Mutating a minibinder against bacterial dihydrofolate reductase

An aspartate, an acid set among methionine, leucine and phenylalanine side chains, marked the site on the target, bacterial dihydrofolate reductase. The binder was a 73-residue protein with three helices. All structures and binding outcomes here came from computed predictions, not measurements.

Target sequence: MRIAMIAAMANNRVIGKDNKMPWHLPEDLKHFKAMTLGKPVVMGRKTFESIGRPLPGRHNIVISRQADYHIEGVSCVSSFEQAKQLVTDCDELVVIGGGQLYKEILPLADILYLTFIELTVDGDTFFPEWDDDSWTLQDKVNQVNAAQLQYSFNTFVRKC

Starting binder: GNPDFKEAMEEFYEMKEEVEENPDVDIEEVLEIVDELYEYYEENPDLSEEEREEILEVIDDLLIFIIYKRINQ

Modelled complex:
Amino acid sequence: MRIAMIAAMANNRVIGKDNKMPWHLPEDLKHFKAMTLGKPVVMGRKTFESIGRPLPGRHNIVISRQADYHIEGVSCVSSFEQAKQLVTDCDELVVIGGGQLYKEILPLADILYLTFIELTVDGDTFFPEWDDDSWTLQDKVNQVNAAQLQYSFNTFVRKC
Amino acid sequence: GNPDFKEAMEEFYEMKEEVEENPDVDIEEVLEIVDELYEYYEENPDLSEEEREEILEVIDDLLIFIIYKRINQ
């Protein structure tokens, strides 16, 4: 089973400011859906609480250290190891955030699905740095939206 | 089962587009739309599998939109 992470970031790995994304890129929503639909998704408690409902068409797994944390329609676990134990029949598990979970899971990840947005903005939350020597860029698709914002969809695969 | 499924979904698609085009949208307003979609889903058990999937796709788009906006605590 592969461990994947999906994220969108502005220049300098900014993923948020004041718990918001500092960009508007609805085109990446379609990409997120395409990359996660039909796969187990793993998120931290704060990420889940921002939506309050499970994403349809996916096995939703929320990591929380609260022992009595229960949500109907969601698998609640206390660790990433427990999350992996729930999904033995899948080829890929996708971590969707937030920033602390990205940092904790990056050493275990096999694939990164990263959207790079060519925008410089102030940020207080960042995607963790990864070691260029440990990763190969497998695919890059350059895009521009109607507002002339340039972005790319990038797939990185961990080197053996 | 409402025979006006197509018309209902056109209204939901319009609401979704309005949400997606508004950078200052109130997350509670988006969640109200999600709840209306689930209510429609629950109140219309005779919908086809394709029709139910269409409702869930709009819900999915709106929830992903909220993740992207990440309006916080």
């Amino acid at each position: 089973m592969r461990i994947a992470m999906i994220a969108a970031m502005a220049n300098n790995r900014v993923i948020g400011k004041d718990n918001k994304m500092p960009w508007h890129l609805p085109e990446d929503l379609k990409h997120f859906k395409a990359m996660t639909l039909g796969k187990p998704v793993v998120m931290g408690r704060k990420t889940f609480e921002s939506i309050g409902r499970p994403l349809p068409g996916r096995h939703n797994i929320v990591i929380s250290r609260q022992a009595d944390y229960h949500i109907e329609g969601v698998s609640c676990v206390s660790s990433f190891e427990q999350a992996k134990q729930l999904v033995t029949d899948c080829d890929e598990l996708v971590v969707i955030g937030g920033g602390q979970l990205y940092k904790e899971i990056l050493p275990l990840a096999d694939i990164l699905y990263l959207t790079f947005i060519e925008l410089t903005v102030d940020g207080d939350t960042f995607f963790p740095e990864w070691d260029d020597d440990s990763w190969t860029l497998q695919d890059k698709v350059n895009q521009v939206n109607a507002a002339q914002l340039q972005y790319s969809f990038n797939t990185f695969v961990r080197k053996c | 089962g409402n025979p006006d499924f197509k018309e209902a979904m056109e209204e939901f698609y319009e609401m979704k587009e309005e949400v997606e085009e508004n950078p200052d949208v109130d997350i509670e307003e988006v969640l109200e739309i999600v709840d209306e979609l689930y209510e429609y889903y629950e109140e219309n058990p005779d919908l086809s599998e394709e029709e139910r999937e269409e409702i869930l796709e709009v819900i999915d788009d709106l929830l992903i939109f909220i993740i992207y906006k990440r309006i916080n605590q």

The binder's third helix made most of the contacts, with its Tyr68 reaching that aspartate, target Asp28. Each binder mutant was compared with the reference, the best design up to that point, and its mutations were carried forward only if it became the new reference.

The first mutant combined p.Leu56His and p.Asp61Tyr. Leu56 had grazed target Pro56, and Asp61 had formed a salt bridge with target Lys33. The binder's predicted hold was unchanged. His56 rested against the proline and Tyr61 against target Leu29, so new packing may have offset the lost charge pair.

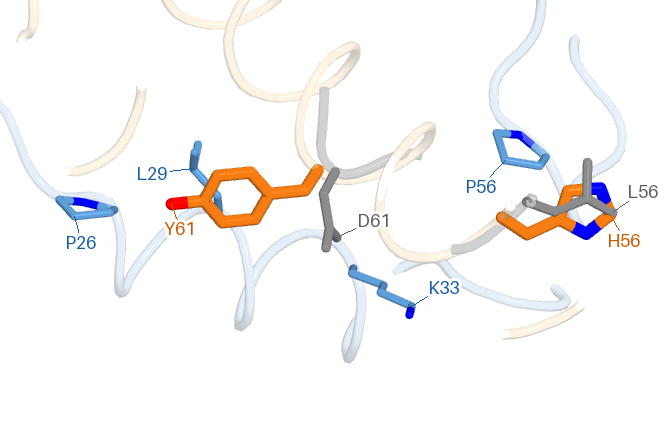
Binder mutations p.Asp61Tyr and p.Leu56His, with old side chains gray, new ones orange, and target residues including Leu29, Lys33 and Pro56 blue. The close-ups each come from a single predicted structure, whose polar contacts are dashed; the text counts only contacts that most of the models share.

Next came p.Ile66Met and p.Asn72His. Ile66 had touched target Ser50 and Ile51, and Asn72 target Asn19. In the modelled complex, the mutant bound about as favorably as the reference. Met66 kept target Ile51 and His72 kept target Asn19, suggesting that both were adequate substitutes.

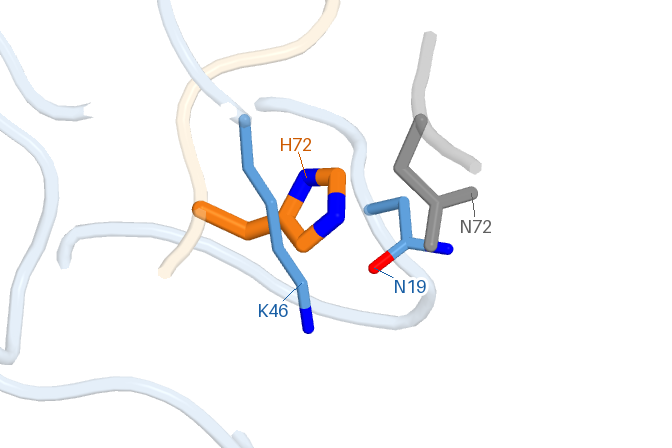
Mutation p.Asn72His near target Asn19 and Lys46, with the old binder laid onto the new pose.

Mutations p.Ile27Leu and p.Leu31Lys altered the second helix, where Ile27 had no lasting contact and Leu31 lay against target Ile51 and Arg53. Interaction was predicted to be favored, and this mutant became the reference. Leu27 still lacked a steady partner, while Lys31 only brushed target Glu49, Ser50 and Ile51. A positive charge near the glutamate may have helped, but the contacts gave no clear explanation.

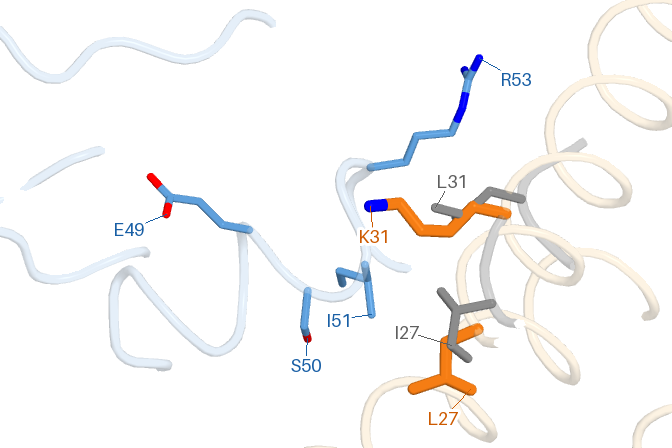
Mutations p.Leu31Lys and p.Ile27Leu with target Glu49, Ser50, Ile51 and Arg53.

The pair p.Asp35Gln and p.Ile66Tyr changed an aspartate salt-bridged to target Arg53 and an isoleucine lying on target Ser50 and Ile51. The computed binding call was a large loss. Gln35 held the arginine by a hydrogen bond only, while Tyr66 kept both neighbors and bonded to the serine's backbone. The missing charge pair, the bulky ring or both could have been responsible.

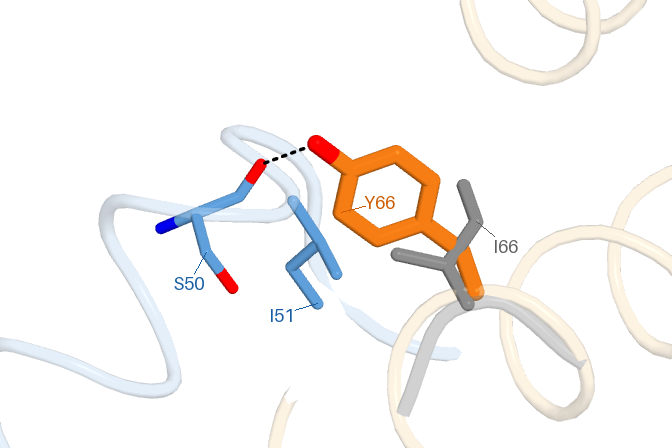
Mutation p.Ile66Tyr beside target Ser50 and Ile51.

Two loop mutations, p.Pro23Gly and p.Ile71Gly, removed side chains that had touched target His24 and Tyr102, respectively. The mutant was expected to be better able to bind and became the reference. Both glycines made only faint contact, but binder Lys69 gained a backbone hydrogen bond with target Met21, and binder Asn72 reached target Gly98. Less bulk and more flexibility probably let the binder's tail settle into the site.

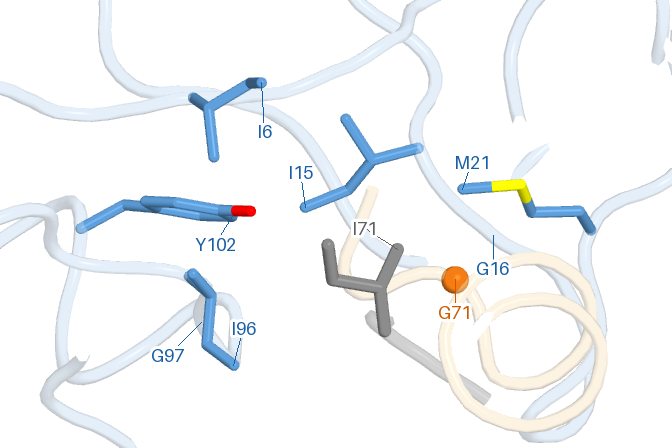
Mutation p.Ile71Gly among target Ile15, Met21, Ile96 and Tyr102.

Another mutant carried p.Asp60Met and p.Asn72Ile. Asp60 had formed salt bridges with target Lys33 and Arg58 and touched target Pro56, while Asn72 had met target Gly98. The predicted hold loosened. Met60 lay against the same partners and target Leu37, Ile72 met target Ile15 and Met21, and binder Lys69 lost its bond to the backbone of target Trp23. Nonpolar packing apparently could not repay the lost polar interactions.

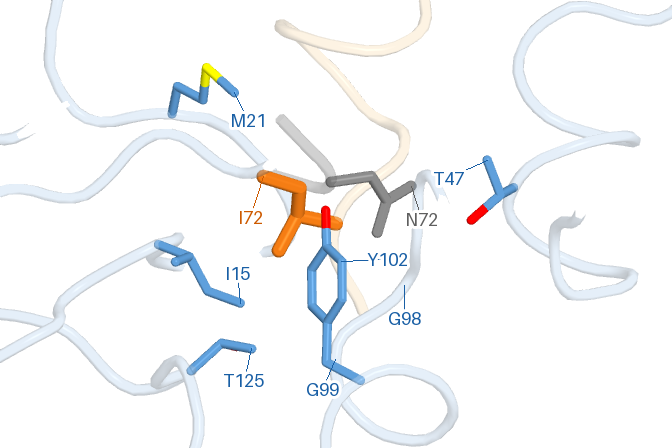
Mutation p.Asn72Ile near target Ile15, Met21 and Gly98.

Then p.Glu20Asp was paired with p.Asn72His. Glu20 had hydrogen-bonded through its backbone to target His24, and Asn72 had touched target Gly98. The modelled mutant bound about as favorably as the reference. Asp20 kept the backbone bond, and His72 added packing and hydrogen bonds to target Ile96, Gly99 and Tyr102. The cost of burying a polar ring may have cancelled these additions.

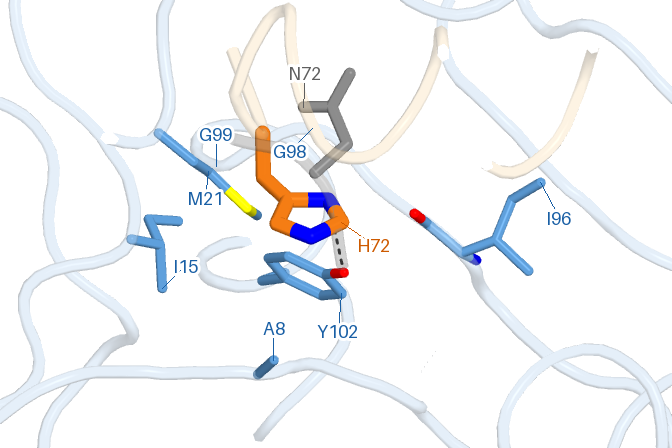
Mutation p.Asn72His among target Ile96, Gly98, Gly99 and Tyr102.

Mutations p.Glu20Pro and p.Tyr38Gln replaced the glutamate bonded to target His24 and a tyrosine lying against target Arg53. Interaction was predicted to be disfavored. Pro20 had no stable contact, whereas Gln38 still touched the arginine. Proline may have distorted the end of the first helix, and glutamine lacked an aromatic face for the arginine to rest on.

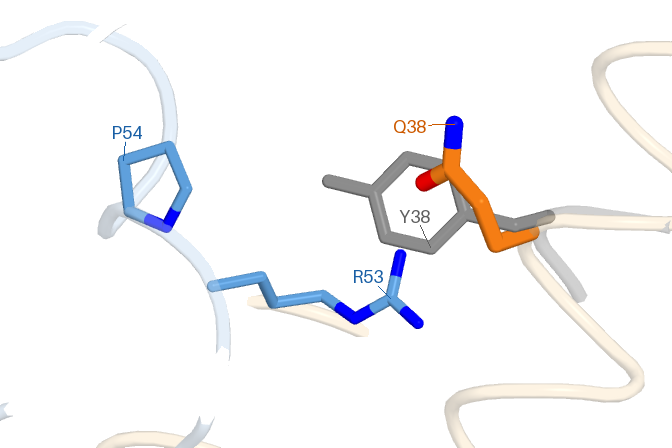
Mutation p.Tyr38Gln beside target Arg53 and Pro54.

The trio p.Glu21Ser, p.Phe65His and p.Arg70Tyr followed. Glu21 had skimmed target His24, Phe65 had touched target Leu29, and Arg70 target Ser50. The computed call was no change. Ser21 and His65 kept their partners, while Tyr70 moved to target Lys20. Elsewhere, hydrogen bonds appeared and packing disappeared, perhaps in balance.

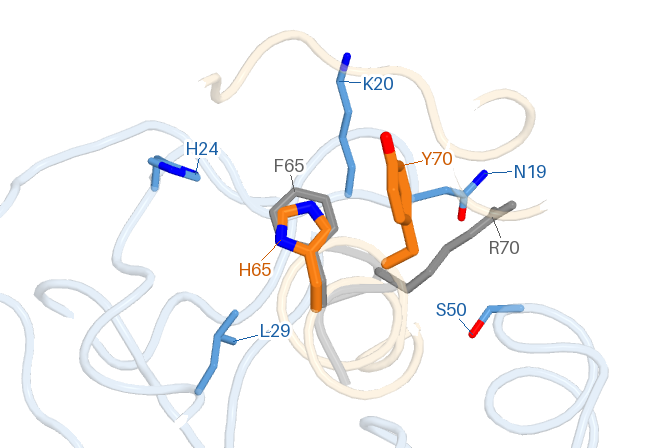
Mutations p.Arg70Tyr and p.Phe65His with target Lys20, Leu29 and Ser50.

The next mutant combined p.Glu57Arg, p.Leu63Trp and p.Gln73Glu. Glu57 had grazed target Lys33, Leu63 had nestled among target Ile51, Arg53 and Leu55, and Gln73 had no steady partner. It was expected to be far less able to bind. Its placement on the target was too uncertain for contacts to be read. Tryptophan may have been too large for the leucine's niche, although the charge changes could also have mattered.

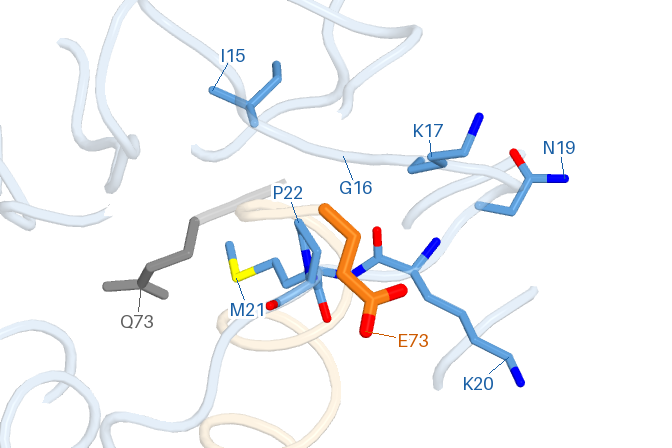
Mutation p.Gln73Glu near target Lys17, Asn19 and Lys20, with the mutant laid onto the earlier design's pose.

Mutations p.Glu10Arg, p.Lys16Arg and p.Tyr68Phe came together. Only Tyr68 had made steady contact, lying against target Met21, Trp23, Asp28 and Leu29 and hydrogen-bonding to the tryptophan. The predicted hold tightened, making this the reference. Phe68 exchanged target Trp23 for Phe32, binder Val19 bonded to target His24, and binder Glu20 reached target Pro26. The largely nonpolar pocket plausibly preferred a ring without a hydroxyl, though the arginines, still without steady contacts, may have contributed.

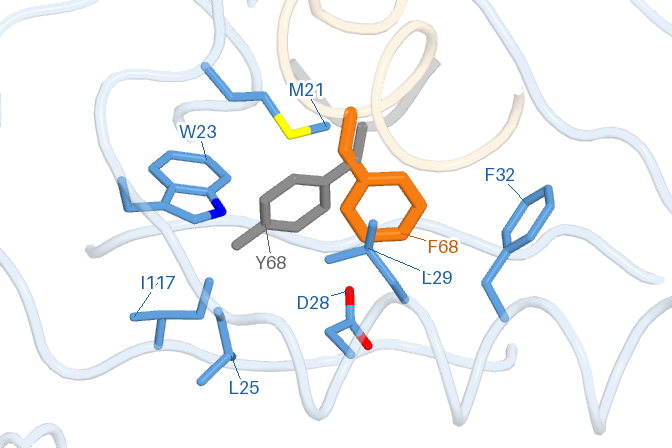
Mutation p.Tyr68Phe among target Met21, Trp23, Asp28, Leu29 and Phe32.

Next were p.Leu56Phe, p.Leu63Val and p.Arg70Gly. Leu56 had touched target Pro56, and Leu63 target Ile51 and Leu55. Arg70 had met target Ser50 and shared a backbone bond with target Lys20. In the modelled complex, the mutant bound less favorably than the reference. Phe56 and Val63 kept their partners, but Gly70 only skimmed target Asn19 and Lys20. Valine may have filled its niche less well, and glycine may have frayed the helix.

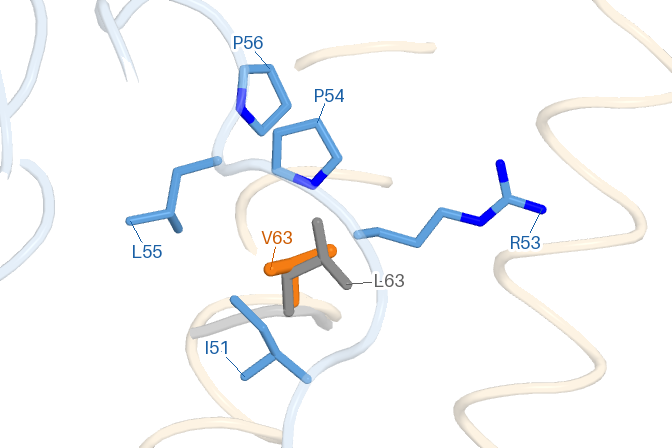
Mutation p.Leu63Val near target Ile51, Arg53 and Leu55.

Mutations p.Ile66Glu and p.Ile67Val changed two isoleucines resting on target Ile51, the second also on target Leu55. Interaction was predicted to be disfavored. Both replacements retained target Ile51, but Val67 no longer reached the leucine. Placing a charge against a nonpolar side chain was a likely cost.

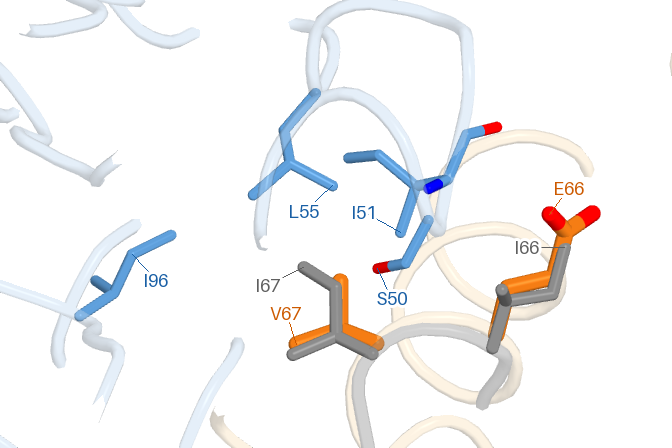
Mutations p.Ile67Val and p.Ile66Glu with target Ser50, Ile51 and Leu55.

The pair p.Glu20Tyr and p.Ile67Ala replaced a glutamate contacting target His24 and Pro26 and the isoleucine on target Ile51 and Leu55. The computed call was no change. Tyr20 kept its contacts and added target Leu29 and Lys30, while Ala67 touched only target Ile51. Either the tyrosine compensated or shortening binder position 67 cost little.

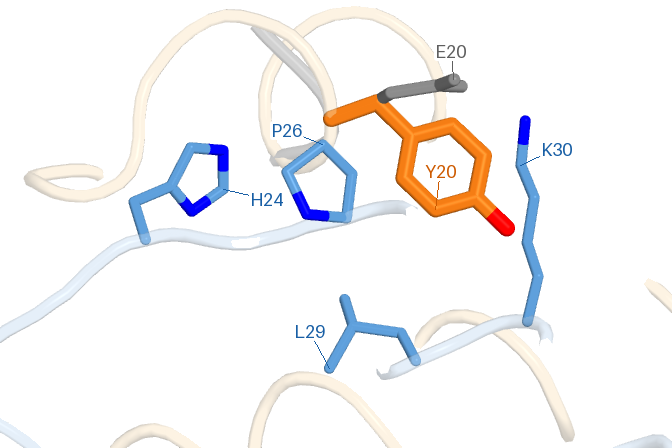
Mutation p.Glu20Tyr beside target His24, Pro26, Leu29 and Lys30.

Another mutant joined p.Glu21Arg to p.Ile67Leu. Glu21 had brushed target His24, and Ile67 had lain on target Ile51 and Leu55. It was expected to be better able to bind and became the reference. Arg21 remained peripheral, Leu67 traded target Leu55 for Phe32, and binder Phe65 gained target His24. Leucine's different branching may have suited the pocket, though neither mutation was tested alone.

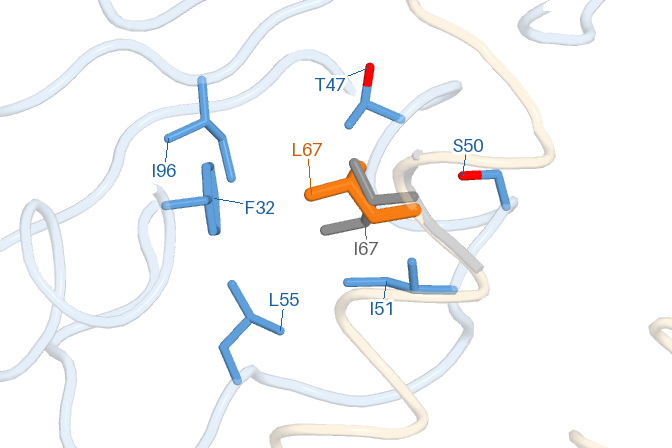
Mutation p.Ile67Leu among target Phe32, Ile51 and Leu55.

Mutations p.Asp24Asn and p.Lys31Gln altered an aspartate with no steady partner and a lysine bonded to the backbone of target Ser50. The predicted hold was unchanged. Asn24 stayed unengaged and Gln31 only grazed target Ile51, but binder Arg70 now bonded to the serine's backbone, possibly standing in for the lysine.

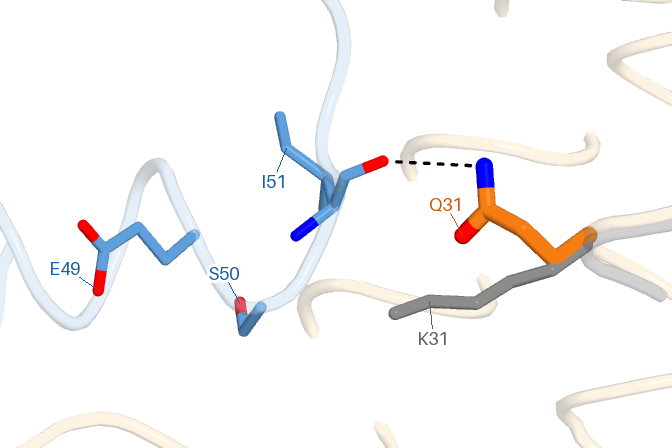
Mutation p.Lys31Gln near target Glu49, Ser50 and Ile51.

The pair p.Glu39Asp and p.Glu49Asp shortened two binder glutamates that had no lasting target contact. The modelled mutant bound about as favorably as the reference. Neither aspartate engaged the target and the charge was preserved, which probably explained the result.

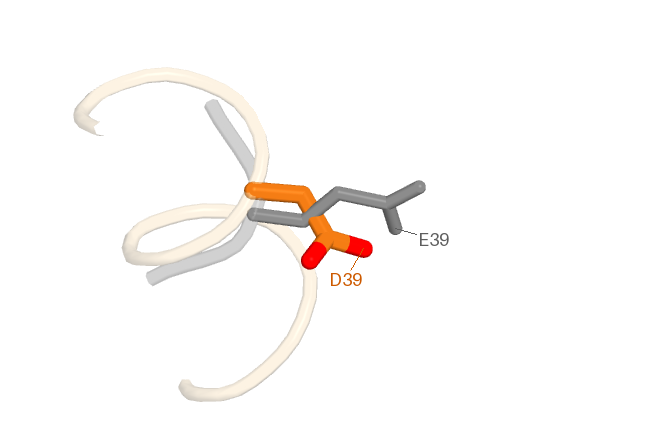
Mutation p.Glu39Asp, with no target residue close enough to be drawn.

The best design was therefore the reference established by p.Glu21Arg and p.Ile67Leu. It also carried p.Glu10Arg, p.Lys16Arg, p.Pro23Gly, p.Ile27Leu, p.Leu31Lys, p.Tyr68Phe and p.Ile71Gly. Its predicted binding was far better than that of the starting binder, and its interface was modelled with confidence.

Final binder: GNPDFKEAMREFYEMREEVERNGDVDLEEVKEIVDELYEYYEENPDLSEEEREEILEVIDDLLIFILFKRGNQ

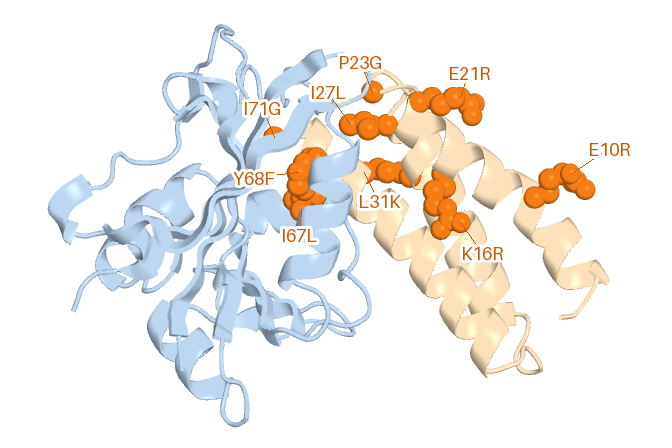
The final complex, with the target pale blue, the binder pale orange and side chains that differ from the start as orange spheres.

Overall, the predictions favored a nonpolar face on the binder's third helix: Leu63 against target Arg53 and Leu55, Ile66 and Leu67 against target Ile51, and Ile64 and Phe68 against target Leu29 and Phe32. Around this core they favored acids facing the target's basic residues, especially binder Asp35 with target Arg53 and binder Asp60 with target Arg58. Glycines at binder positions 23 and 71 and a polar residue at 72 also suited the site.

Because mutations always came in groups, the warnings remained inferences. The predictions went against mutants that neutralized binder positions 35 or 60, put tryptophan or valine at 63, placed tyrosine or glutamate at 66, or brought proline to 20 or glycine to 70. Extra contacts alone did not reliably improve predicted binding.